Substitutions in a minibinder against an AraC effector-binding domain

A glutamate on one of the target's strands stands out in a site rich in aromatic rings, because it hydrogen-bonds directly to the binder's backbone. The target is an AraC effector-binding domain-containing protein from the Terrabacteria group, possibly just one domain of it.

Target sequence: MQKPEILLLDDIQLVGREYRTTLDNDQYFQDIPRFYNDFGANEHYLHIPNRAKPDLAYGVACHFADDESFSFLIGEEVSSVDPEPVEGLVPFVVPGGKYAMFKVGPLDEAQDVRRYIYGTWLPHSHYERREGPDFEVTDVCHNYFSSGVHVIIYIPLQ

Starting minibinder, 66 residues with four helices: SSPFSRRQLARMAAGLGFPAFILFQGFLPEEEVEERRRRGLRPTKPWDDLTPEQQQEIIDVLKSFI

In silico complex, binder last:
């Protein structure tokens, strides 16, 4: 398993579509793939103003509620947040700070990395997880990541 | 029971997008994937164009990640 890089990030300005789902009855397994499909197939990304890295898709689990519901935001990094609102799109800031960055290649490795991060790496590290979002970044057109890397998973650290 | 808290399970949902995206792209011919990339479009086969078996395959793959 590839070891993570530890780095300090600035705030990341995102604009994206916020979808709602729930852990109840494992509904999120049915919902989240449909959210990504909606965002991609219906080309919602084309309406994002000031797209900084147009082939990097961000996925962010956020806005958790006590009733098992949470939001899943799908979006892109923007160079600036346009003051004119676009229907169905909202800004979201990934807070700057320290993160563990896990570069992930094939599909099998993506499955192993998530279990590894929370089940093995984090418990045996010097680090404590910081409050804030986990997020993933997918290079949907292979324009940004080096060969063999398809997704980067970021975990906030204290 | 799961070794992960419910909050951790929700956070791990952020890792489900990549598997789904790879499968959506995989249902398109390679030539169409390349054409969409050249046009700055994402190579995503619409959900309604998938068969029920393909839709279920995506859900089953994601469930195997927990």
């Amino acid at each position: 398993m590839q070891k993570p890089e530890i780095l300090l990030l600035d705030d990341i300005q995102l604009v994206g579509r916020e979808y709602r789902t729930t852990l109840d009855n494992d509904q999120y397994f049915q919902d989240i793939p449909r959210f990504y499909n909606d965002f991609g197939a219906n080309e919602h990304y084309l309406h994002i103003p000031n797209r900084a890295k147009p082939d990097l898709a961000y996925g962010v689990a956020c806005h958790f509620a006590d009733d098992e519901s949470f939001s899943f935001l799908i979006g892109e990094e923007v160079s600036s947040v346009d003051p004119e609102p676009v229907e169905g799109l909202v800004p979201f800031v990934v807070p700057g700070g320290k993160y563990a960055m896990f570069k992930v290649g094939p599909l099998d490795e993506a499955q192993d990395v998530r279990r590894y991060i929370y089940g093995t790496w984090l418990p045996h590290s010097h680090y404590e997880r910081r409050e804030g979002p986990d997020f993933e970044v997918t290079d949907v057109c292979h324009n940004y990541f080096s060969s063999g890397v398809h997704v980067i998973i970021y975990i906030p650290l204290q | 029971s799961s070794p992960f808290s419910r909050r951790q399970l929700a956070r791990m949902a952020a890792g489900l997008g990549f598997p789904a995206f790879i499968l959506f792209q995989g249902f398109l011919p390679e030539e169409e994937v390349e054409e969409r990339r050249r046009r700055g479009l994402r190579p995503t086969k619409p959900w309604d164009d998938l068969t029920p078996e393909q839709q279920q395959e995506i859900i089953d793959v994601l469930k195997s990640f927990i």

Nothing here is measured in an assay; all structures and effects on binding are computed. Each round alters the best design so far, called the reference.

Round 1 changes the binder's Ser64 to Glu in helix 4, where the backbone hydrogen-bonds to the target's Arg115. Would this be a step backward?

Result: Yes, predicted binding worsens greatly. Glu64 finds no lasting partner, and the binder shifts, losing the salt bridge from its Arg6 to the target's Glu68. A longer, charged side chain may fit poorly here.

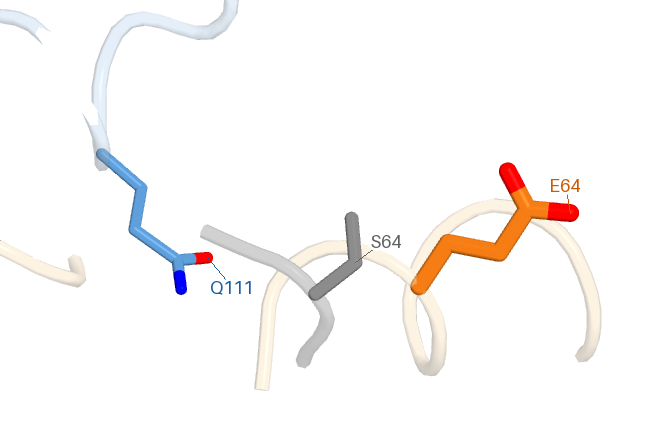
Ser64 to Glu near the target's Gln111, with the old side chain gray, the new one orange and target residues blue. Throughout, dashed lines are the polar contacts of just the one model drawn; the text counts only contacts that most of the models share.

Round 2 changes Ile22 to Val in helix 2, where the isoleucine has no consistent partner. Which is predicted to bind more tightly, variant or reference?

Result: The reference, by far. Valine reaches the target's Tyr144, but contacts elsewhere with the target's Tyr28 and Phe70 are lost, suggesting that the smaller residue reseats the helix.

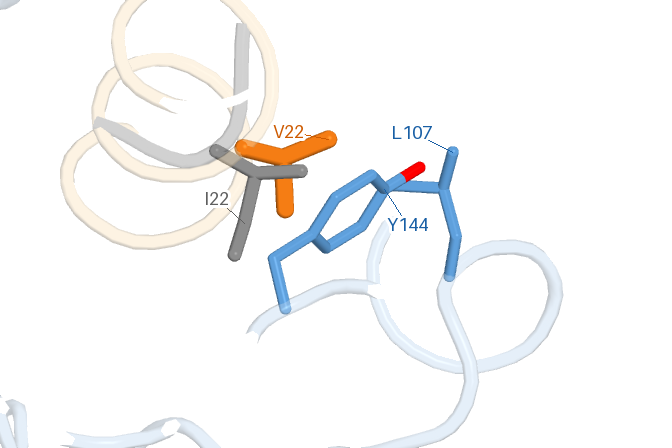
Ile22 to Val, with the target's Leu107 and Tyr144.

Round 3 changes Leu41 to Tyr in a binder loop resting on the target's Leu46. How would you characterise the impact on the bound state?

Result: The modelled bound state is severely destabilised. The binder cannot be placed reliably, perhaps because the ring is too bulky.

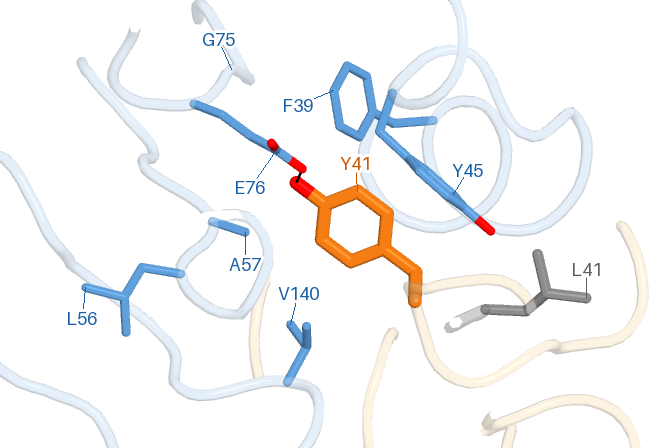
Leu41 to Tyr, with target residues including Phe39, Tyr45 and Glu76.

Round 4 combines Phe21 to Tyr in helix 2, Arg37 to His in helix 3 and Phe65 to Met in helix 4. On the target, the first touches Val140, the second Cys141, and the third Leu107 and Gln111. Would this set the binder back?

Result: No, it is a predicted step forward, and all three substitutions enter the reference. Tyr21 and His37 both hydrogen-bond to the backbone of the target's Val140, while the backbone of Met65 bonds to the target's Arg115. These bonds plausibly help, though this round cannot divide the credit.

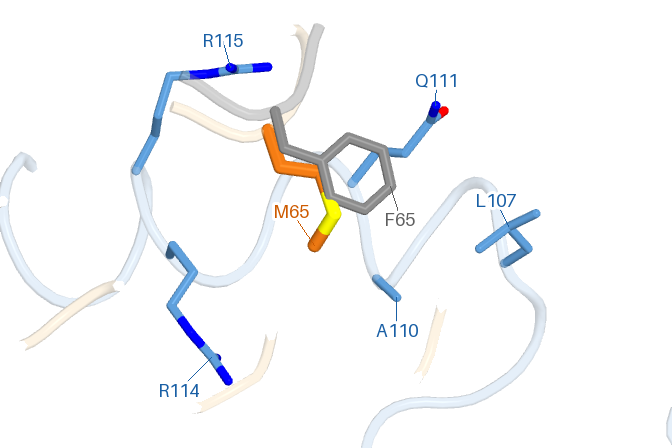
Phe65 to Met, with target residues including Leu107, Gln111 and Arg115.

Round 5 returns Tyr21 to Phe, removing the hydroxyl from a residue that touches the target's Thr138 and bonds to its Val140. Which version should bind more tightly?

Result: The reference is predicted to, so tyrosine stays. Phenylalanine packs against the target's Tyr36, Ala57, Thr138 and Val140 but lacks the hydrogen bond. The hydroxyl seems useful in this setting, although backbone bonds to the target's Arg115 also disappear.

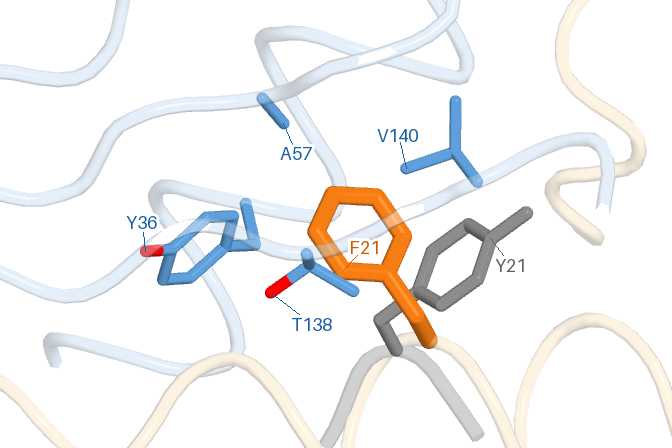
Tyr21 to Phe, with the target's Tyr36, Ala57, Thr138 and Val140.

Round 6 changes Gln8 to Ala in helix 1, where glutamine lies against the target's Tyr118. What happens to the bound state?

Result: It is predicted to be destabilised. Alanine keeps no regular contact, probably being too short to reach the ring.

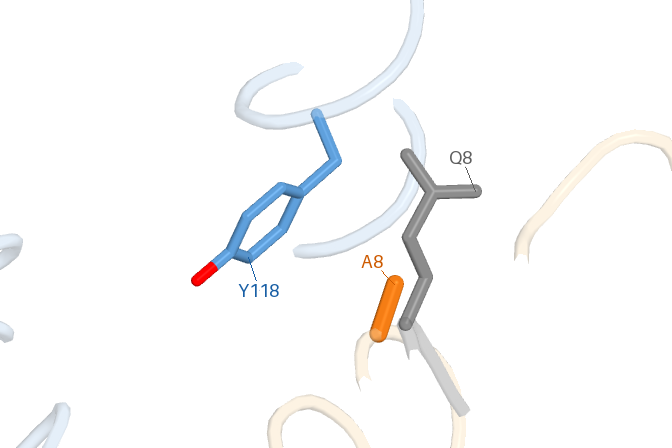
Gln8 to Ala, with the target's Tyr118.

Round 7 combines Phe18 to Asn, His37 to Arg and Met65 to Phe. Phe18, in helix 2, sits among the target's Ala110, Thr138, His150 and Val151. His37 meets the target's Val140 through His142, and Met65 its Gln111 and Arg115. Would this be a step backward?

Result: Yes, predicted binding is far worse, and no dependable arrangement emerges. Removing a packed ring while undoing two earlier substitutions leaves several possible causes.

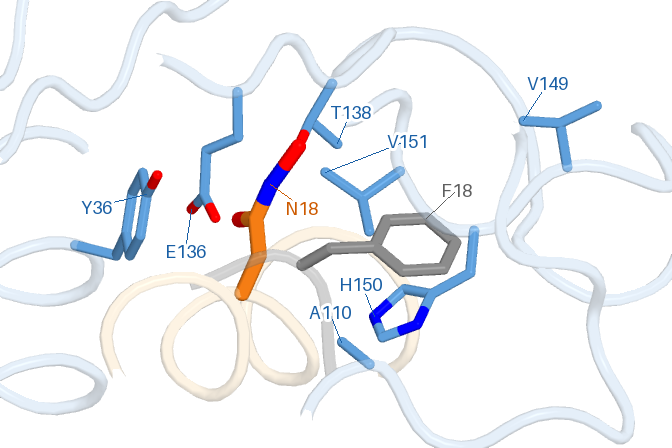
Phe18 to Asn, with target residues including Glu136, Thr138 and Val151.

Round 8 changes Ala20 to Asp, Tyr21 to His and Gly26 to Ala, all in helix 2. On the target, the alanine touches Pro33, the tyrosine bonds to Val140 and the glycine grazes Phe145. Is variant or reference expected to hold more tightly?

Result: The reference, by a wide margin. The variant's position is uncertain. An aspartate against nonpolar proline could be costly, but any of the three may contribute.

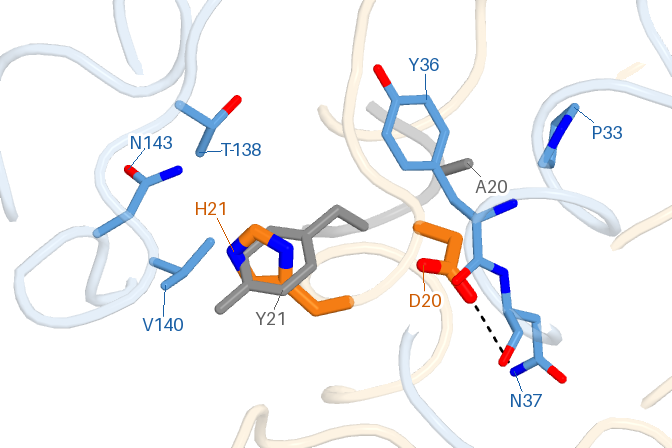
Tyr21 to His and Ala20 to Asp, with target residues including Pro33, Asn37 and Val140.

Round 9 changes Leu62 to Lys in helix 4, where leucine covers the target's Phe29 and Pro33. How does the bound state respond?

Result: It is strongly destabilised in the prediction, with no convincing placement. This oily patch probably cannot repay the cost of stripping water from a charge.

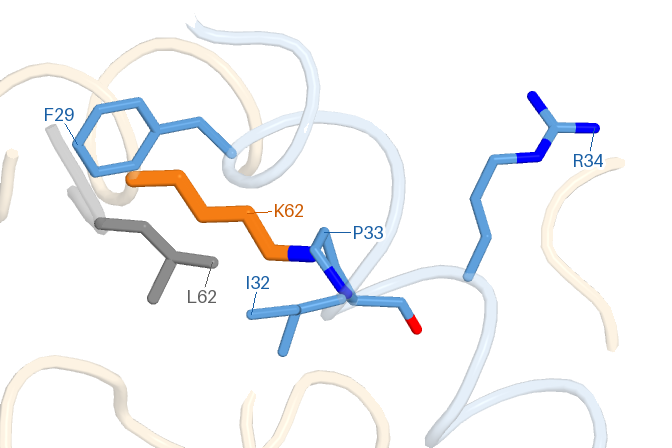
Leu62 to Lys, overlaid on the reference pose, with the target's Phe29, Ile32, Pro33 and Arg34.

Round 10 makes two loop substitutions, Phe4 to Val and Thr44 to Ser, plus Ala10 to Ile in helix 1. Phe4 touches the target's Arg115, Tyr118 and Gly119; Thr44 its Asn37, Gly40 and Ala41; and Ala10 its Leu23, Phe64 and Phe70. Would the binder lose ground?

Result: Yes, predicted binding falls sharply, leaving no trustworthy structure. Isoleucine may overfill a snug space, or the smaller loop residues may sacrifice packing.

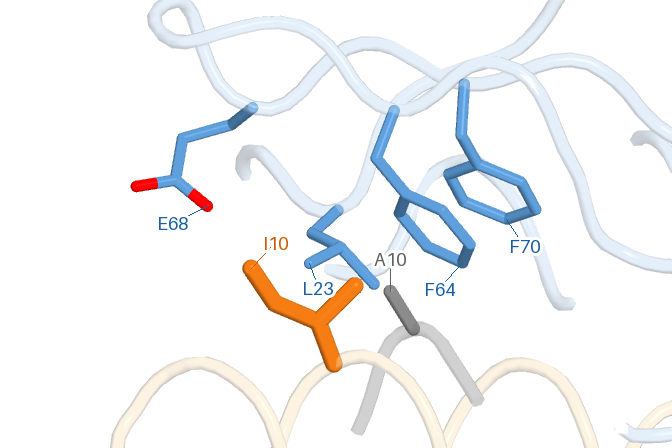
Ala10 to Ile, with the target's Leu23, Phe64, Glu68 and Phe70.

Round 11 changes Arg11 to Leu in helix 1. The arginine touches the target's Phe64 and forms a salt bridge with its Glu131, but also lies against its positive Arg129. Which is predicted to bind more tightly, variant or reference?

Result: The variant, which becomes the reference. Leucine packs against the target's Phe64, Arg129 and Asp134, and its backbone bonds to the target's Arg114. Nonpolar packing and relief from repulsion apparently outweigh the lost salt bridge.

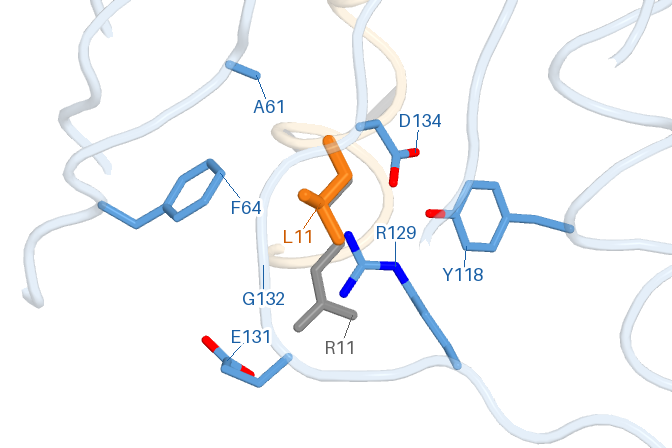
Arg11 to Leu, with target residues including Phe64, Arg129, Glu131 and Asp134.

Round 12 tries Tyr21 to Phe in this new reference, where tyrosine still bonds to the target's Val140. How would you describe the effect on the bound state?

Result: The computed bound state is essentially unaltered, and tyrosine is retained. Phenylalanine loses the bond but touches the target's Tyr36 and Val140. Given round 5, the hydroxyl's value seems to depend on context; the contacts do not clearly explain why.

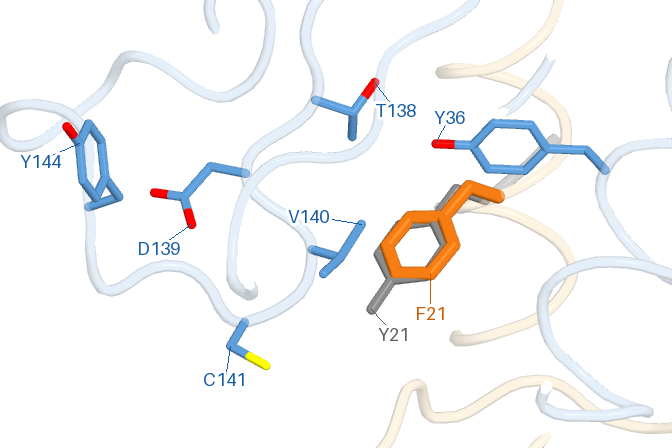
Tyr21 to Phe, with target residues including Tyr36, Thr138 and Val140.

Round 13 changes Tyr21 to Arg and Gln25 to Met in helix 2, and Arg42 to Ile in a loop. Tyr21 bonds to the target's backbone at Val140, and Gln25 at His142 and Tyr144. Arg42 touches the target's Phe39, Tyr45 and Val140 and pairs with its Glu76. Would this be a setback?

Result: Yes, a large predicted one, with no reliable binding geometry. Losing side-chain hydrogen bonds and a salt bridge together is a plausible cause.

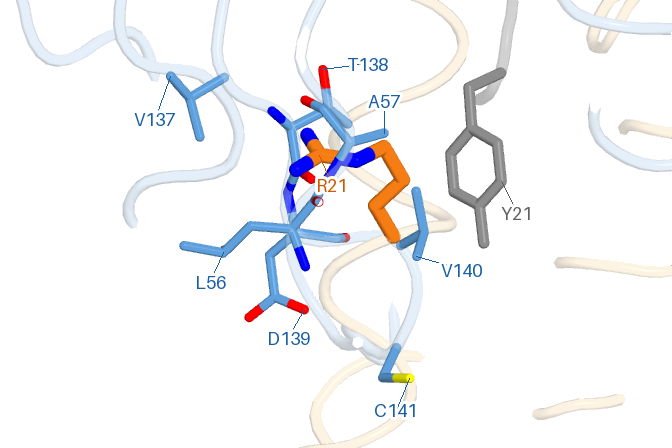
Tyr21 to Arg, overlaid on the reference pose, with target residues including Ala57, Thr138 and Val140.

Round 14 changes Phe18 to Asn alone. The ring touches the target's Ala110, Thr138, His150 and Val151, and the backbone bonds to its Glu136. Does variant or reference bind more tightly?

Result: Neither; they look equivalent in the prediction, and phenylalanine stays. Asparagine hydrogen-bonds to the target's Glu136 and Thr138 and to its backbone at Val137 and Ile152, apparently compensating for the ring. Round 7's loss may therefore stem from its other substitutions or their combination, though the reference has since changed.

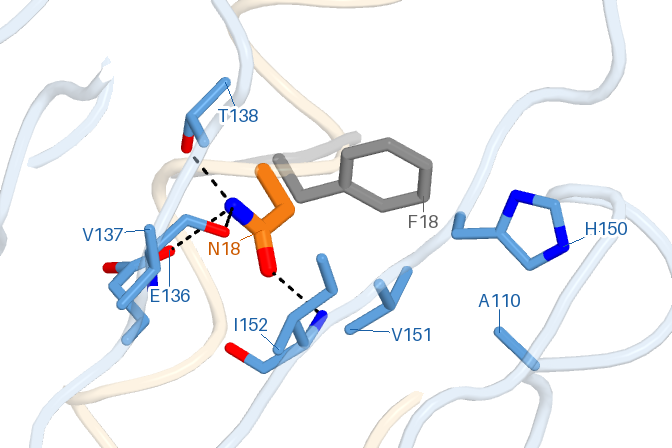
Phe18 to Asn, with target residues including Glu136, Val137, Thr138 and Ile152.

Round 15 changes Phe24 to Val in helix 2, where the ring lies over the target's Pro33, Tyr36 and Asn37. What is the impact on the bound state?

Result: It is predicted to be stabilised, and valine joins the reference. Val24 touches only the target's Asn37, which now also bonds to the backbone of the binder's Ala20, while the binder's Tyr21 reaches the target's Tyr36. Less bulk may let the helix settle better, even though the binder's His37 loses its bond to the target's Val140.

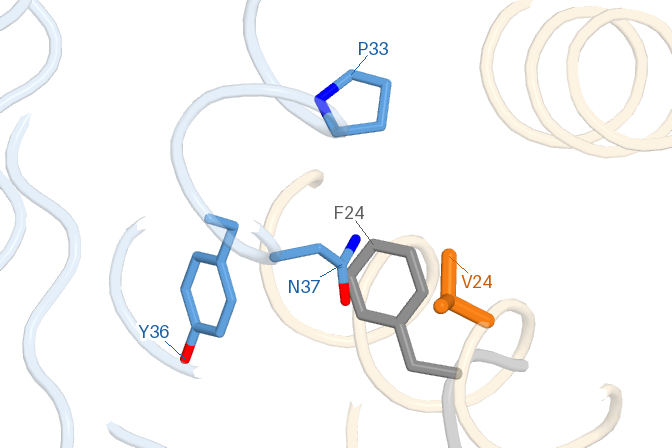
Phe24 to Val, with the target's Pro33, Tyr36 and Asn37.

Round 16 combines Met12 to Gln in helix 1, Ile22 to Val in helix 2 and Trp47 to Glu in a loop. Met12 touches the target's Arg114, Arg115 and Tyr118; Ile22 now meets its Asn143, Phe145 and Val149; and Trp47 covers its Pro33 and Arg34. Would this be a step backward?

Result: Yes, predicted binding is much worse, and the binder has no well-defined position. All three remove nonpolar surface, which may be the shared problem.

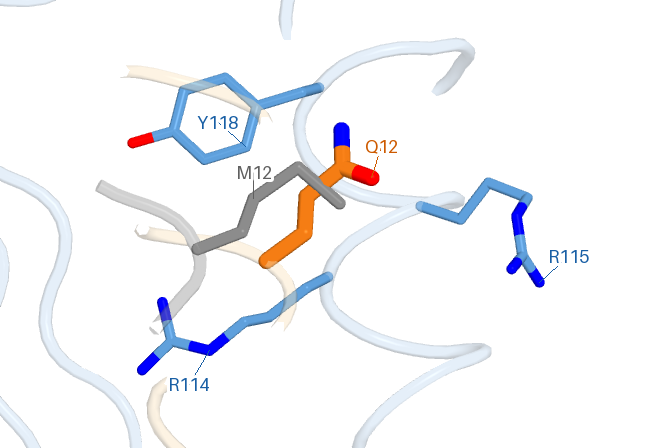
Met12 to Gln, with the target's Arg114, Arg115 and Tyr118.

The best design is that of round 15, carrying Arg11 to Leu, Phe21 to Tyr, Phe24 to Val, Arg37 to His and Phe65 to Met. It is predicted to bind far better than the start, with a confidently modelled interface.

Final sequence: SSPFSRRQLALMAAGLGFPAYILVQGFLPEEEVEERHRRGLRPTKPWDDLTPEQQQEIIDVLKSMI

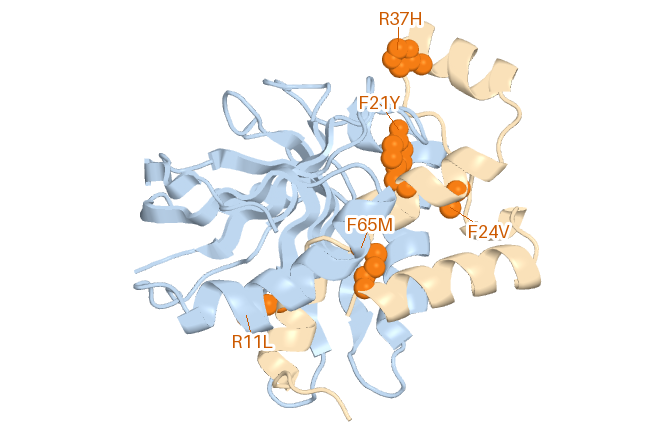
The whole final complex, with the target pale blue, the binder pale orange and side chains that differ from the start as orange spheres.

In the binder's helix 1, the predictions favor leucine over arginine at position 11, beside the target's Phe64 and Arg129, and glutamine over alanine at 8, against its Tyr118. Helix 2 rests on backbone bonds to the target's Glu136. There, position 18 accepts phenylalanine or a hydrogen-bonding asparagine, tyrosine at 21 matches or beats phenylalanine, isoleucine suits 22, and compact valine suits 24. Helix 4 fares best with nonpolar Leu62 over the target's Phe29 and Pro33, and with small, neutral Ser64.

The binder's Phe4, Ala10, Met12, His37, Arg42, Trp47 and Met65 also look worth keeping, though they are tested only in combinations. The predictions argue against lysine at 62, glutamate at 64, tyrosine at 41 and shorter side chains at 8 or 22.